# Tuning a minibinder against the putative enoyl-CoA hydratase echA8

The binder covered a surface of echA8 made of an exposed strand edge and the helices on either side, largely nonpolar but rimmed with charges. The target's sequence was: MYGLSGHAVGGSCELAMMSYIIVAAECACFALPETTIGIIPGAGGTQRLTRVVGKALAMDMVLTGHAMSVEEARAAGLVARVMADGAHVDTAVEMAERIARNSQPIVMMAKEAVNKAYEAHLAEGIHLERRLLYATFAIEYCREGMTAFKEKRPPNFLDR

The 91-residue binder began as: SEETLEELLEKFANGELNYAELVRLVARLQKAFAKKSKKEVTSEFSKFSNFNSDIFKSFLEGLFKMPKSDVVVIPSDEFLDQIKNIFKSSS

The predicted pose of the binder on its target:
């Protein structure tokens, strides 16, 4: 436990798993060792980890205290990107800047669609995705309509 | 033009950040904390006389509970709510 400073262990691992995307240095590792001290992960780790890496790997981490290497974590889908030390920090800043350059209503709808996969069966999730897609077109039509009105020209609507 | 860390922190203190701006702030603070102690970060930011030091200290407390330097995140809405709750409990 003490020798894992700078890694995602216990509560810090649970906090990281609350995020959408984890970017890690090559030396990172992940652990939920609470059972070795007589408690369980109490901040959602038993639920979020299992949904991401599957039951067998999650039980290994939770029951034995196994520390998952960054290679294991990437292979299991817990970590999206593994980078050389320092580059992972720069990559996260670049990713944040890319998100910020996108239309924020579009980002919000895209997030909602992806998150729905954890809350609904496939057919229901696809239905929501389609409705959100059509909502994005309405934003474009509204923007074009307002722009054309201000410019005193007919709007150019694209039926998508 | 790209916002500076100072501009983002000022907006945070005023409650003016949307999701994308909060994600930018978290990412840039994770970078600023990389390979630095809490003392070093606090000393570096004490030079900004216009910061609300109590809000900044609360934000640091939340971020120093995160995995240090080896792990960085793009936060979820839930993650941001959790960090905000830590800030409120610290004020």
């Amino acid at each position: 436990m003490y020798g894992l400073s700078g890694h995602a262990v216990g509560g810090s691992c649970e906090l990281a798993m609350m995020s959408y995307i984890i970017v890690a240095a090559e030396c990172a590792c992940f652990a939920l060792p609470e059972t070795t001290i007589g408690i369980i992960p109490g901040a959602g780790g038993t639920q979020r980890l299992t949904r991401v890496v599957g039951k067998a790997l999650a039980m290994d981490m939770v029951l034995t205290g196994h520390a998952m290497s960054v290679e294991e974590a990437r292979a299991a889908g817990l970590v999206a990107r593994v980078m050389a030390d320092g580059a992972h920090v720069d990559t996260a800043v670049e990713m944040a800047e890319r998100i910020a350059r996108n239309s924020q209503p579009i980002v919000m709808m895209a997030k909602e669609a992806v998150n729905k996969a954890y809350e609904a069966h496939l057919a229901e999730g696809i239905h929501l995705e389609r409705r959100l897609l059509y909502a994005t077109f309405a934003i474009e039509y509204c923007r074009e309509g307002m722009t054309a009105f201000k410019e005193k020209r007919p709007p150019n609507f694209l039926d998508r | 033009s790209e916002e500076t860390l100072e501009e983002l922190l000022e907006k945070f203190a005023n409650g003016e950040l949307n999701y994308a701006e909060l994600v930018r702030l978290v990412a840039r603070l994770q970078k600023a904390f990389a390979k630095k102690s809490k003392k070093e970060v606090t000393s570096e930011f004490s030079k900004f006389s216009n910061f609300n030091s109590d809000i900044f200290k609360s934000f640091l407390e939340g971020l120093f509970k995160m995995p240090k330097s080896d792990v960085v995140v793009i936060p979820s809405d839930e993650f941001l709510d959790q960090i905000k709750n830590i800030f409120k409990s610290s004020s």

Nothing here was measured: every structure and outcome is a computed prediction. Each variant was built on the running best and compared with it. Mutated residues are always the binder's, and the partners they touch are the target's.

## The second helix and the paired strand

The first variant combined K31R and P75V. Lys31 had rested on Val89 and Val93 and formed a salt bridge with Asp90, while Pro75 only grazed Ser19 and Tyr20. With these mutations, predicted affinity fell sharply. No reliable complex emerged. Arginine keeps the charge, so its different shape, or the loss of proline's rigidity, may have mattered.

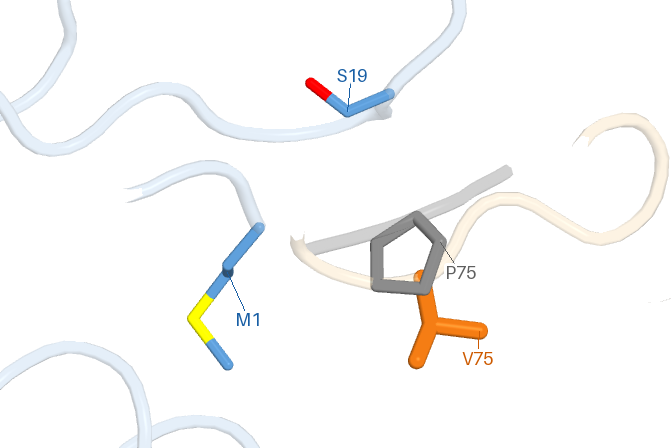
P75V near target Met1 and Ser19, with the old side chain gray, the new one orange and target residues blue. These views use one predicted model apiece and draw its polar contacts as dashes; the text follows the consensus of the predictions, so the two can differ.

Next came V23I, K31W and E78W. The binder's Val23 had touched Ala96, Lys31 had paired with Asp90, and Glu78 had met Met18 and paired with Arg48. Following these changes, the target was predicted to be bound far worse. The placement was uncertain, plausibly because bulky tryptophans replaced two salt bridges.

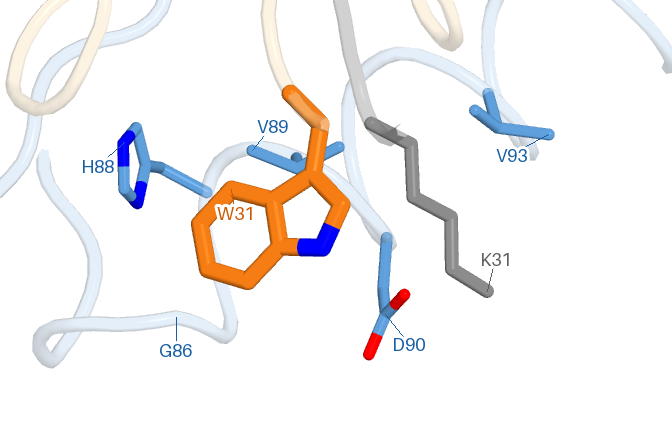
K31W with target Val89, Asp90 and Val93.

A20F, R24K and V72G were tried together. Ala20 had lain against Ala100 and Gln104. Arg24 had covered Ala96 and Ala100 and formed a salt bridge with Glu97. Val72 had paired its backbone with the target's Val23 and packed against His88, Val89 and Ala92. It seemed that the trio left modelled affinity much lower. No convincing arrangement was found; glycine may have loosened the strand, or phenylalanine crowded the helix.

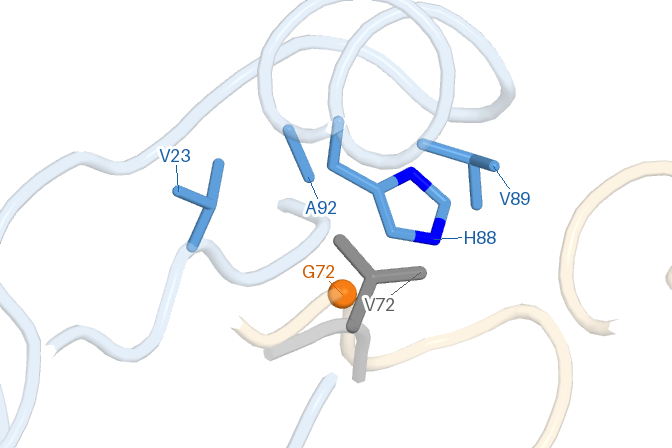
V72G with target Val23, His88, Val89 and Ala92.

Y19S and D70E altered Tyr19, which had leaned on Val107 and Lys111, and Asp70, which had touched Gly6 and Ala28 and hydrogen-bonded to His7 and Ala25's backbone. The predicted result was a major setback. The binder found no dependable position, perhaps through lost aromatic packing or a longer acid in a tight loop.

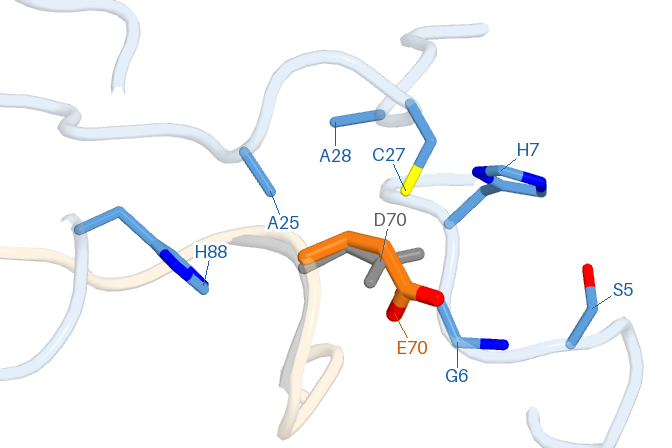
D70E with target Gly6, His7, Ala25 and Ala28.

R24S, M66Q and I74E followed. Arg24 had paired with Glu97, Met66 had touched Leu15, and Ile74 had joined the strand pairing while packing against Ile21, Met95 and Ala96. This variant was predicted to bind far more loosely. Its geometry was unresolved, but putting a charge into Ile74's nonpolar site was a likely cost.

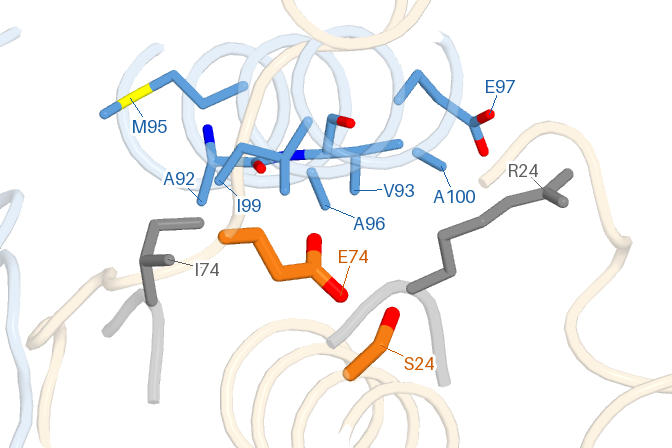
I74E and R24S overlaid on the earlier pose, near target Met95, Ala96 and Glu97.

R28L, S69H and V71Y changed Arg28, which had skimmed Val93 and Glu97; Ser69, whose backbone had bonded to His88; and Val71, which had touched Phe30. With them, computed affinity fell. Leu28 packed against Val93, His69 kept the backbone bond, and Tyr71 reached Ala8, Ser12, Ala16, Ile22 and Ala24. However, the binder's Val72 stopped packing against the target's Val23, so the ring may have disturbed the strand.

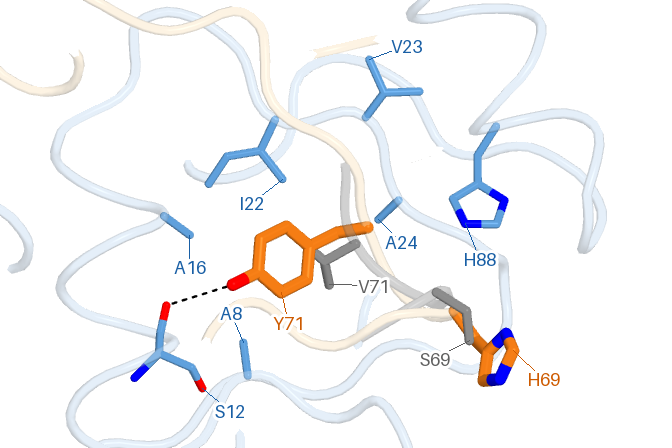
V71Y and S69H with target Ser12, Ala16, Ile22 and His88.

R24I and R28P replaced both arginines near the target's Glu97, one salt-bridged and one hardly in contact. Afterwards, the target was expected to be bound much less well. No trustworthy complex formed; besides the lost charges, proline probably disrupted the helix.

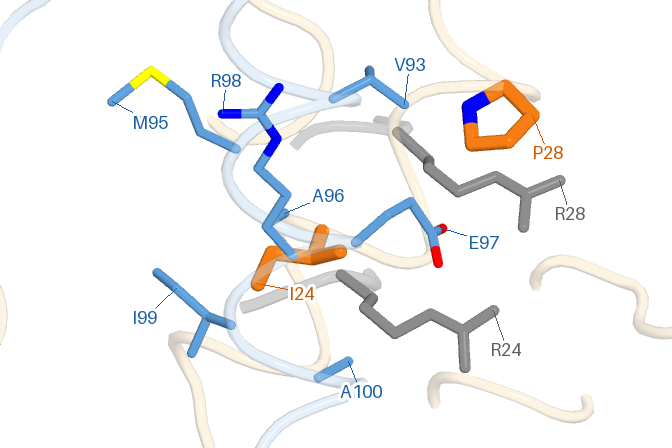
R24I and R28P overlaid on the earlier pose, near target Val93, Glu97 and Ala100.

A27D, S69H and I83Y involved Ala27, which had sat against Val93; Ser69, bonded to His88; and Ile83, which had no lasting partner. These appeared to leave predicted affinity far lower. The docking was uncertain. S69H had allowed a defined complex before, so suspicion fell on the other two, especially an acid facing valine.

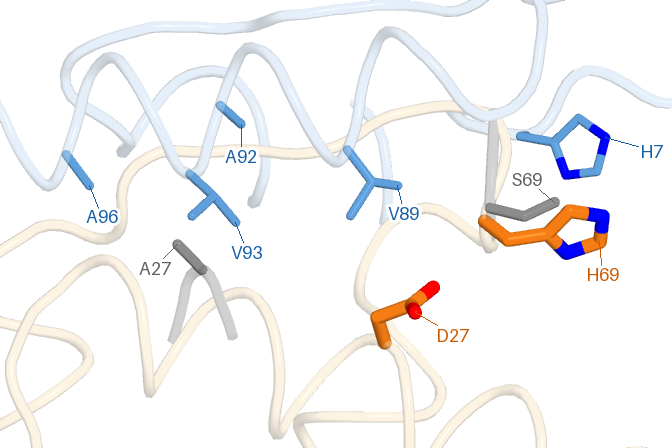
S69H and A27D with target His7, Val89 and Val93.

E2K and Q30G changed Glu2, which had lain near the like-charged Glu97, and Gln30, which had made no steady contact. The computed verdict was a large setback. No credible complex appeared, and contacts could not explain why, though glycine may have weakened the helix.

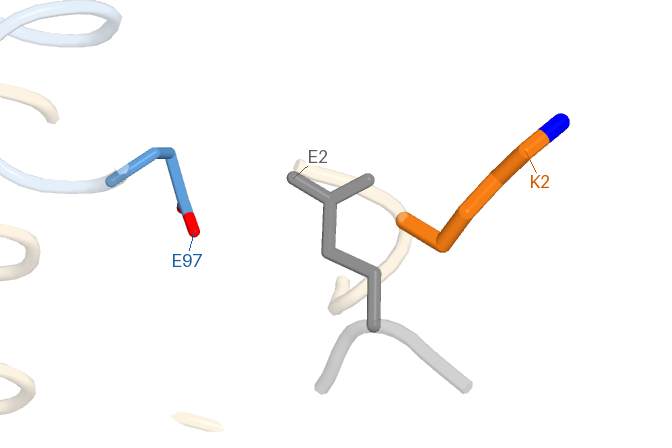
E2K overlaid on the earlier pose, near target Glu97.

## The flanking helices and the loop before the strand

A20N and M66L altered Ala20, against Ala100 and Gln104, and Met66, against Leu15. This pair was predicted to bind the target more tightly. Asn20 kept the packing and added hydrogen bonds to Asn102's backbone and, through its own backbone, to Gln104. Leu66 touched both Leu15 and Ala16. An amide may suit the exposed backbone at the end of the target's helix, though either mutation could have helped. Both were carried forward in the new running best.

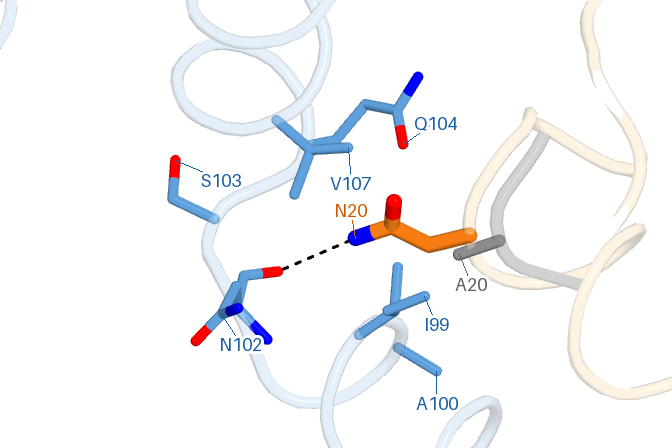
A20N with target Ala100, Asn102 and Gln104.

D70E, S76I and Q82E came next. Asp70 had bonded to His7 and Ala25, Ser76 had bonded to Met18's backbone beside Ser19 and Tyr20, and Gln82 had touched Met18. With these, modelled affinity dropped steeply. No pose could be trusted; one possible cause was that isoleucine's side chain cannot hydrogen-bond as serine's can.

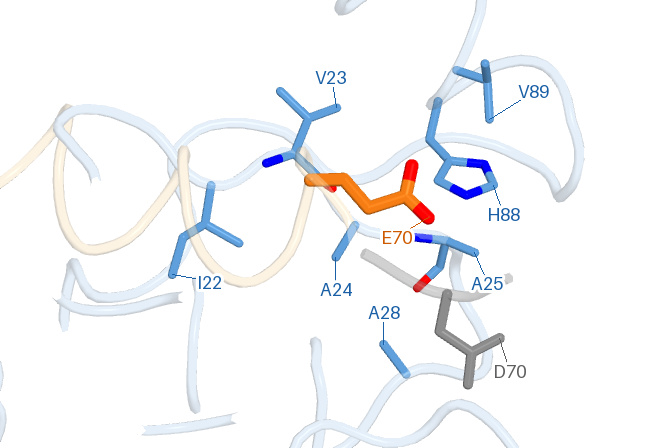
D70E overlaid on the earlier pose, near target Ala25, Ala28 and His88.

D70K, V71F and E78L removed Asp70's bond to His7, Val71's small side chain against Phe30, and Glu78's salt bridge to Arg48. Following this, the target was predicted to be bound less well. Lys70 kept the backbone bond to Ala25, and Phe71 added Ser12, Ala16, Ile22 and Ala24, but Leu78 had no steady partner. The binder's Leu66, Pro67 and Phe79 also lost contacts, suggesting that the ring's gains came at their expense.

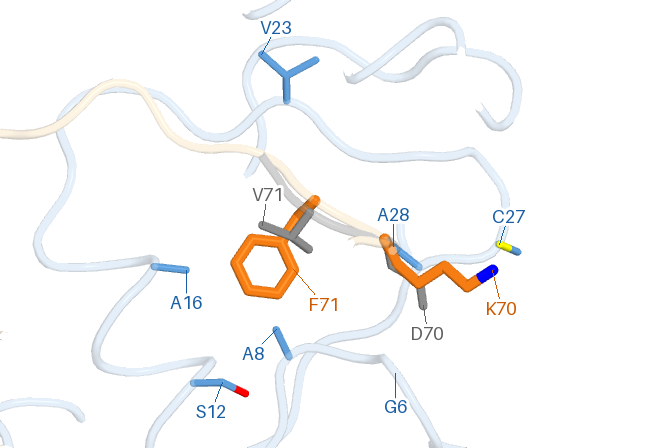
D70K and V71F with target Ser12, Ala16, Cys27 and Ala28.

R28Y and S69G replaced Arg28, by now salt-bridged to Glu97, and Ser69, bonded to His88. They seemed to leave computed affinity about where it was. Tyr28 packed against Val93 and hydrogen-bonded to Glu97, perhaps offsetting the lost bridge, while Gly69 kept the backbone bond. The running best was unchanged.

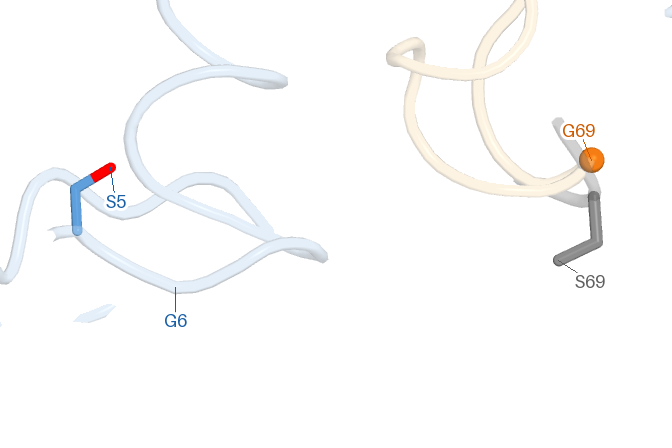
S69G near target Ser5 and Gly6.

V23A and S69G trimmed the binder's Val23, against Ala96, and Ser69, beside His88. The prediction was a roughly neutral change. Ala23 scarcely reached Ala96, but the binder's Asn20 gained Ile99 and Val107, possibly compensating. Gly69 again held the bond, which needs no side chain. Neither mutation was kept.

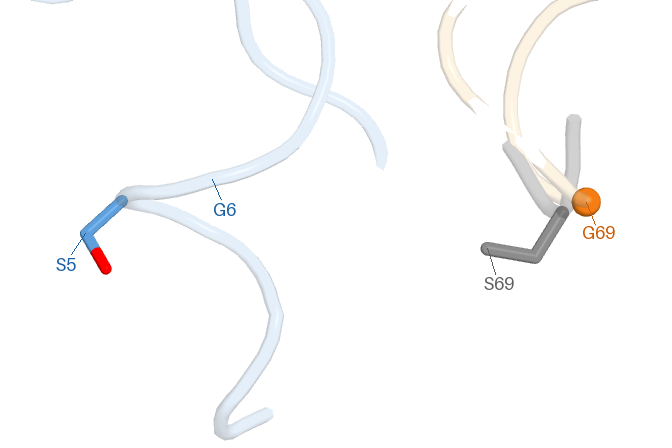
S69G beside target Ser5 and Gly6.

A27K and K65F changed Ala27, against Val93, and Lys65, which had brushed Ser12 and Leu15. The variant was expected to bind much more loosely. It had no well-defined placement; as with aspartate, a larger, charged residue may not have fitted at position 27.

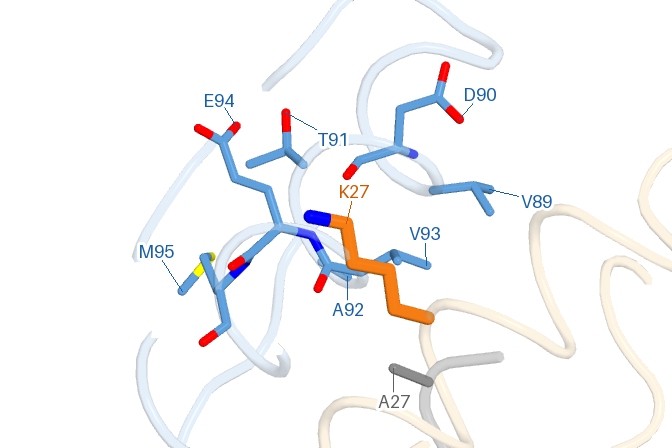
A27K overlaid on the earlier pose, near target Val89, Asp90 and Val93.

## The helices on either side of the strand

L66W, S76N and D77F altered Leu66, on Leu15 and Ala16; Ser76, bonded to Met18; and Asp77, which had hydrogen-bonded to Tyr20 and paired with Lys111. With them, predicted affinity fell a long way. Trp66 kept its partners and Asn76 kept the bond, but Phe77 made no lasting contact. Losing the acid's polar interactions was the likeliest cost.

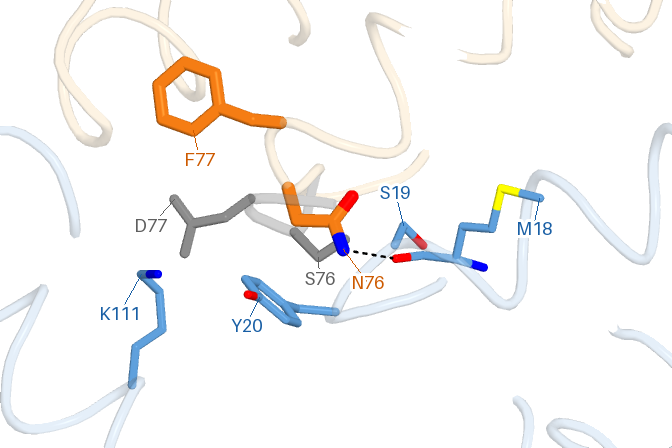
S76N and D77F with target Met18, Tyr20 and Lys111.

R24E and A27Q changed Arg24, paired with Glu97, and Ala27, against Val93. In the prediction, the target was then bound far worse. No reliable complex was found. Glu24 presumably repelled Glu97, and glutamine may have been too large.

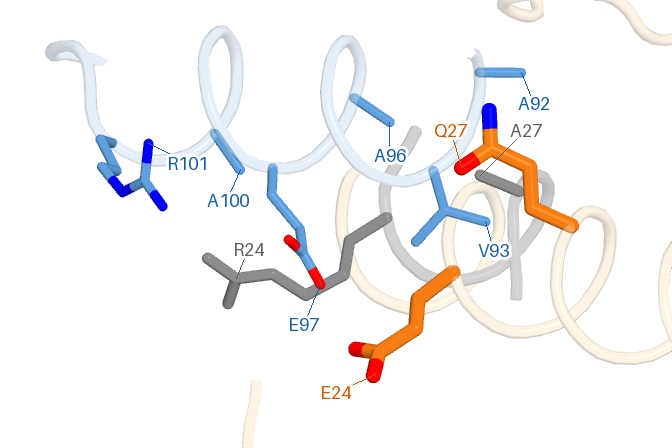
A27Q and R24E overlaid on the earlier pose, near target Val93, Glu97 and Ala100.

D70G, F79M and Q82R replaced Asp70, at Gly6, His7, Ala25 and Ala28; Phe79, on Leu15 and Met18; and Gln82, on Met18. It seemed that these left predicted affinity higher. Gly70 kept only the backbone bond to Ala25, Met79 packed against Met18 and Ser19, and Arg82 hardly touched Met18. Elsewhere in the binder, Phe59 reached Leu15 and Met18 and Asn20 bonded to Ile99's backbone, while Tyr19 lost its packing. A more flexible loop and a slimmer residue at 79 may have let the binder reseat, though no mutation was isolated. All three were kept.

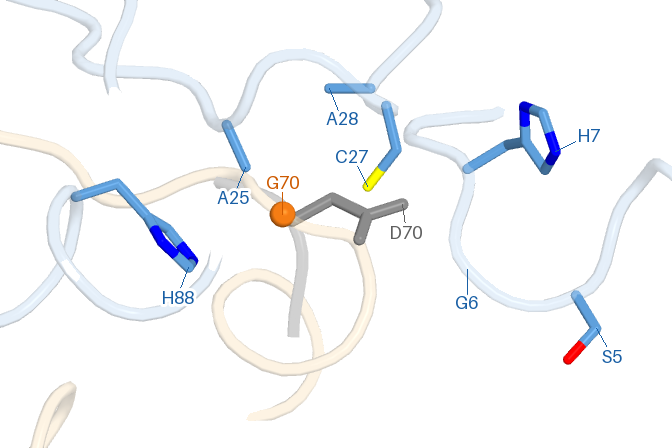
D70G with target Gly6, His7, Ala25 and Ala28.

## The whole interface

That variant was the overall best, carrying A20N, M66L, D70G, F79M and Q82R. It had a confidently modelled interface and was predicted to bind far better than the starting design: SEETLEELLEKFANGELNYNELVRLVARLQKAFAKKSKKEVTSEFSKFSNFNSDIFKSFLEGLFKLPKSGVVVIPSDEMLDRIKNIFKSSS

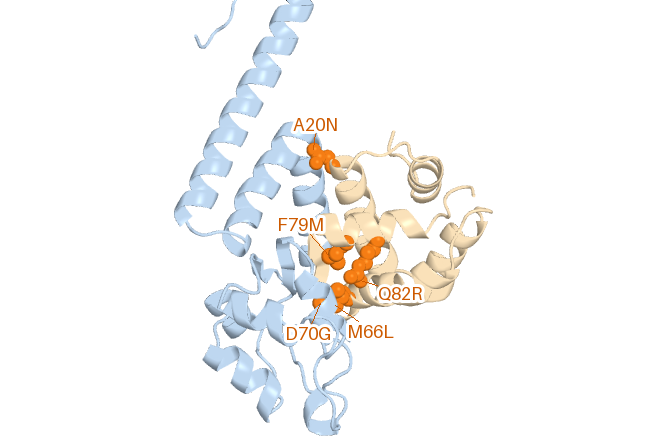
The final complex, with the target pale blue, the binder pale orange and changed side chains as orange spheres.

The predictions favor a binder whose residues 70–74 pair with the target's strand edge, with nonpolar Val72 and Ile74 against the neighboring helix. On the binder's second helix, they favor Asn20 at the target helix's end, a small residue at 27, and Arg24 and Lys31 facing Glu97 and Asp90. Across the strand, they favor nonpolar binder residues at 59, 66 and 79 over the target's Leu15, Ala16 and Met18, with acids at 77 and 78 for Lys111 and Arg48. Glycine suited position 70, and positions 23, 28 and 69 tolerated some change.

Since mutations always came in groups, the cautions are inferences: avoid charges against nonpolar patches, aromatic rings at 71, proline or glycine within the second helix, and removal of the salt bridges at 24, 31, 77 and 78.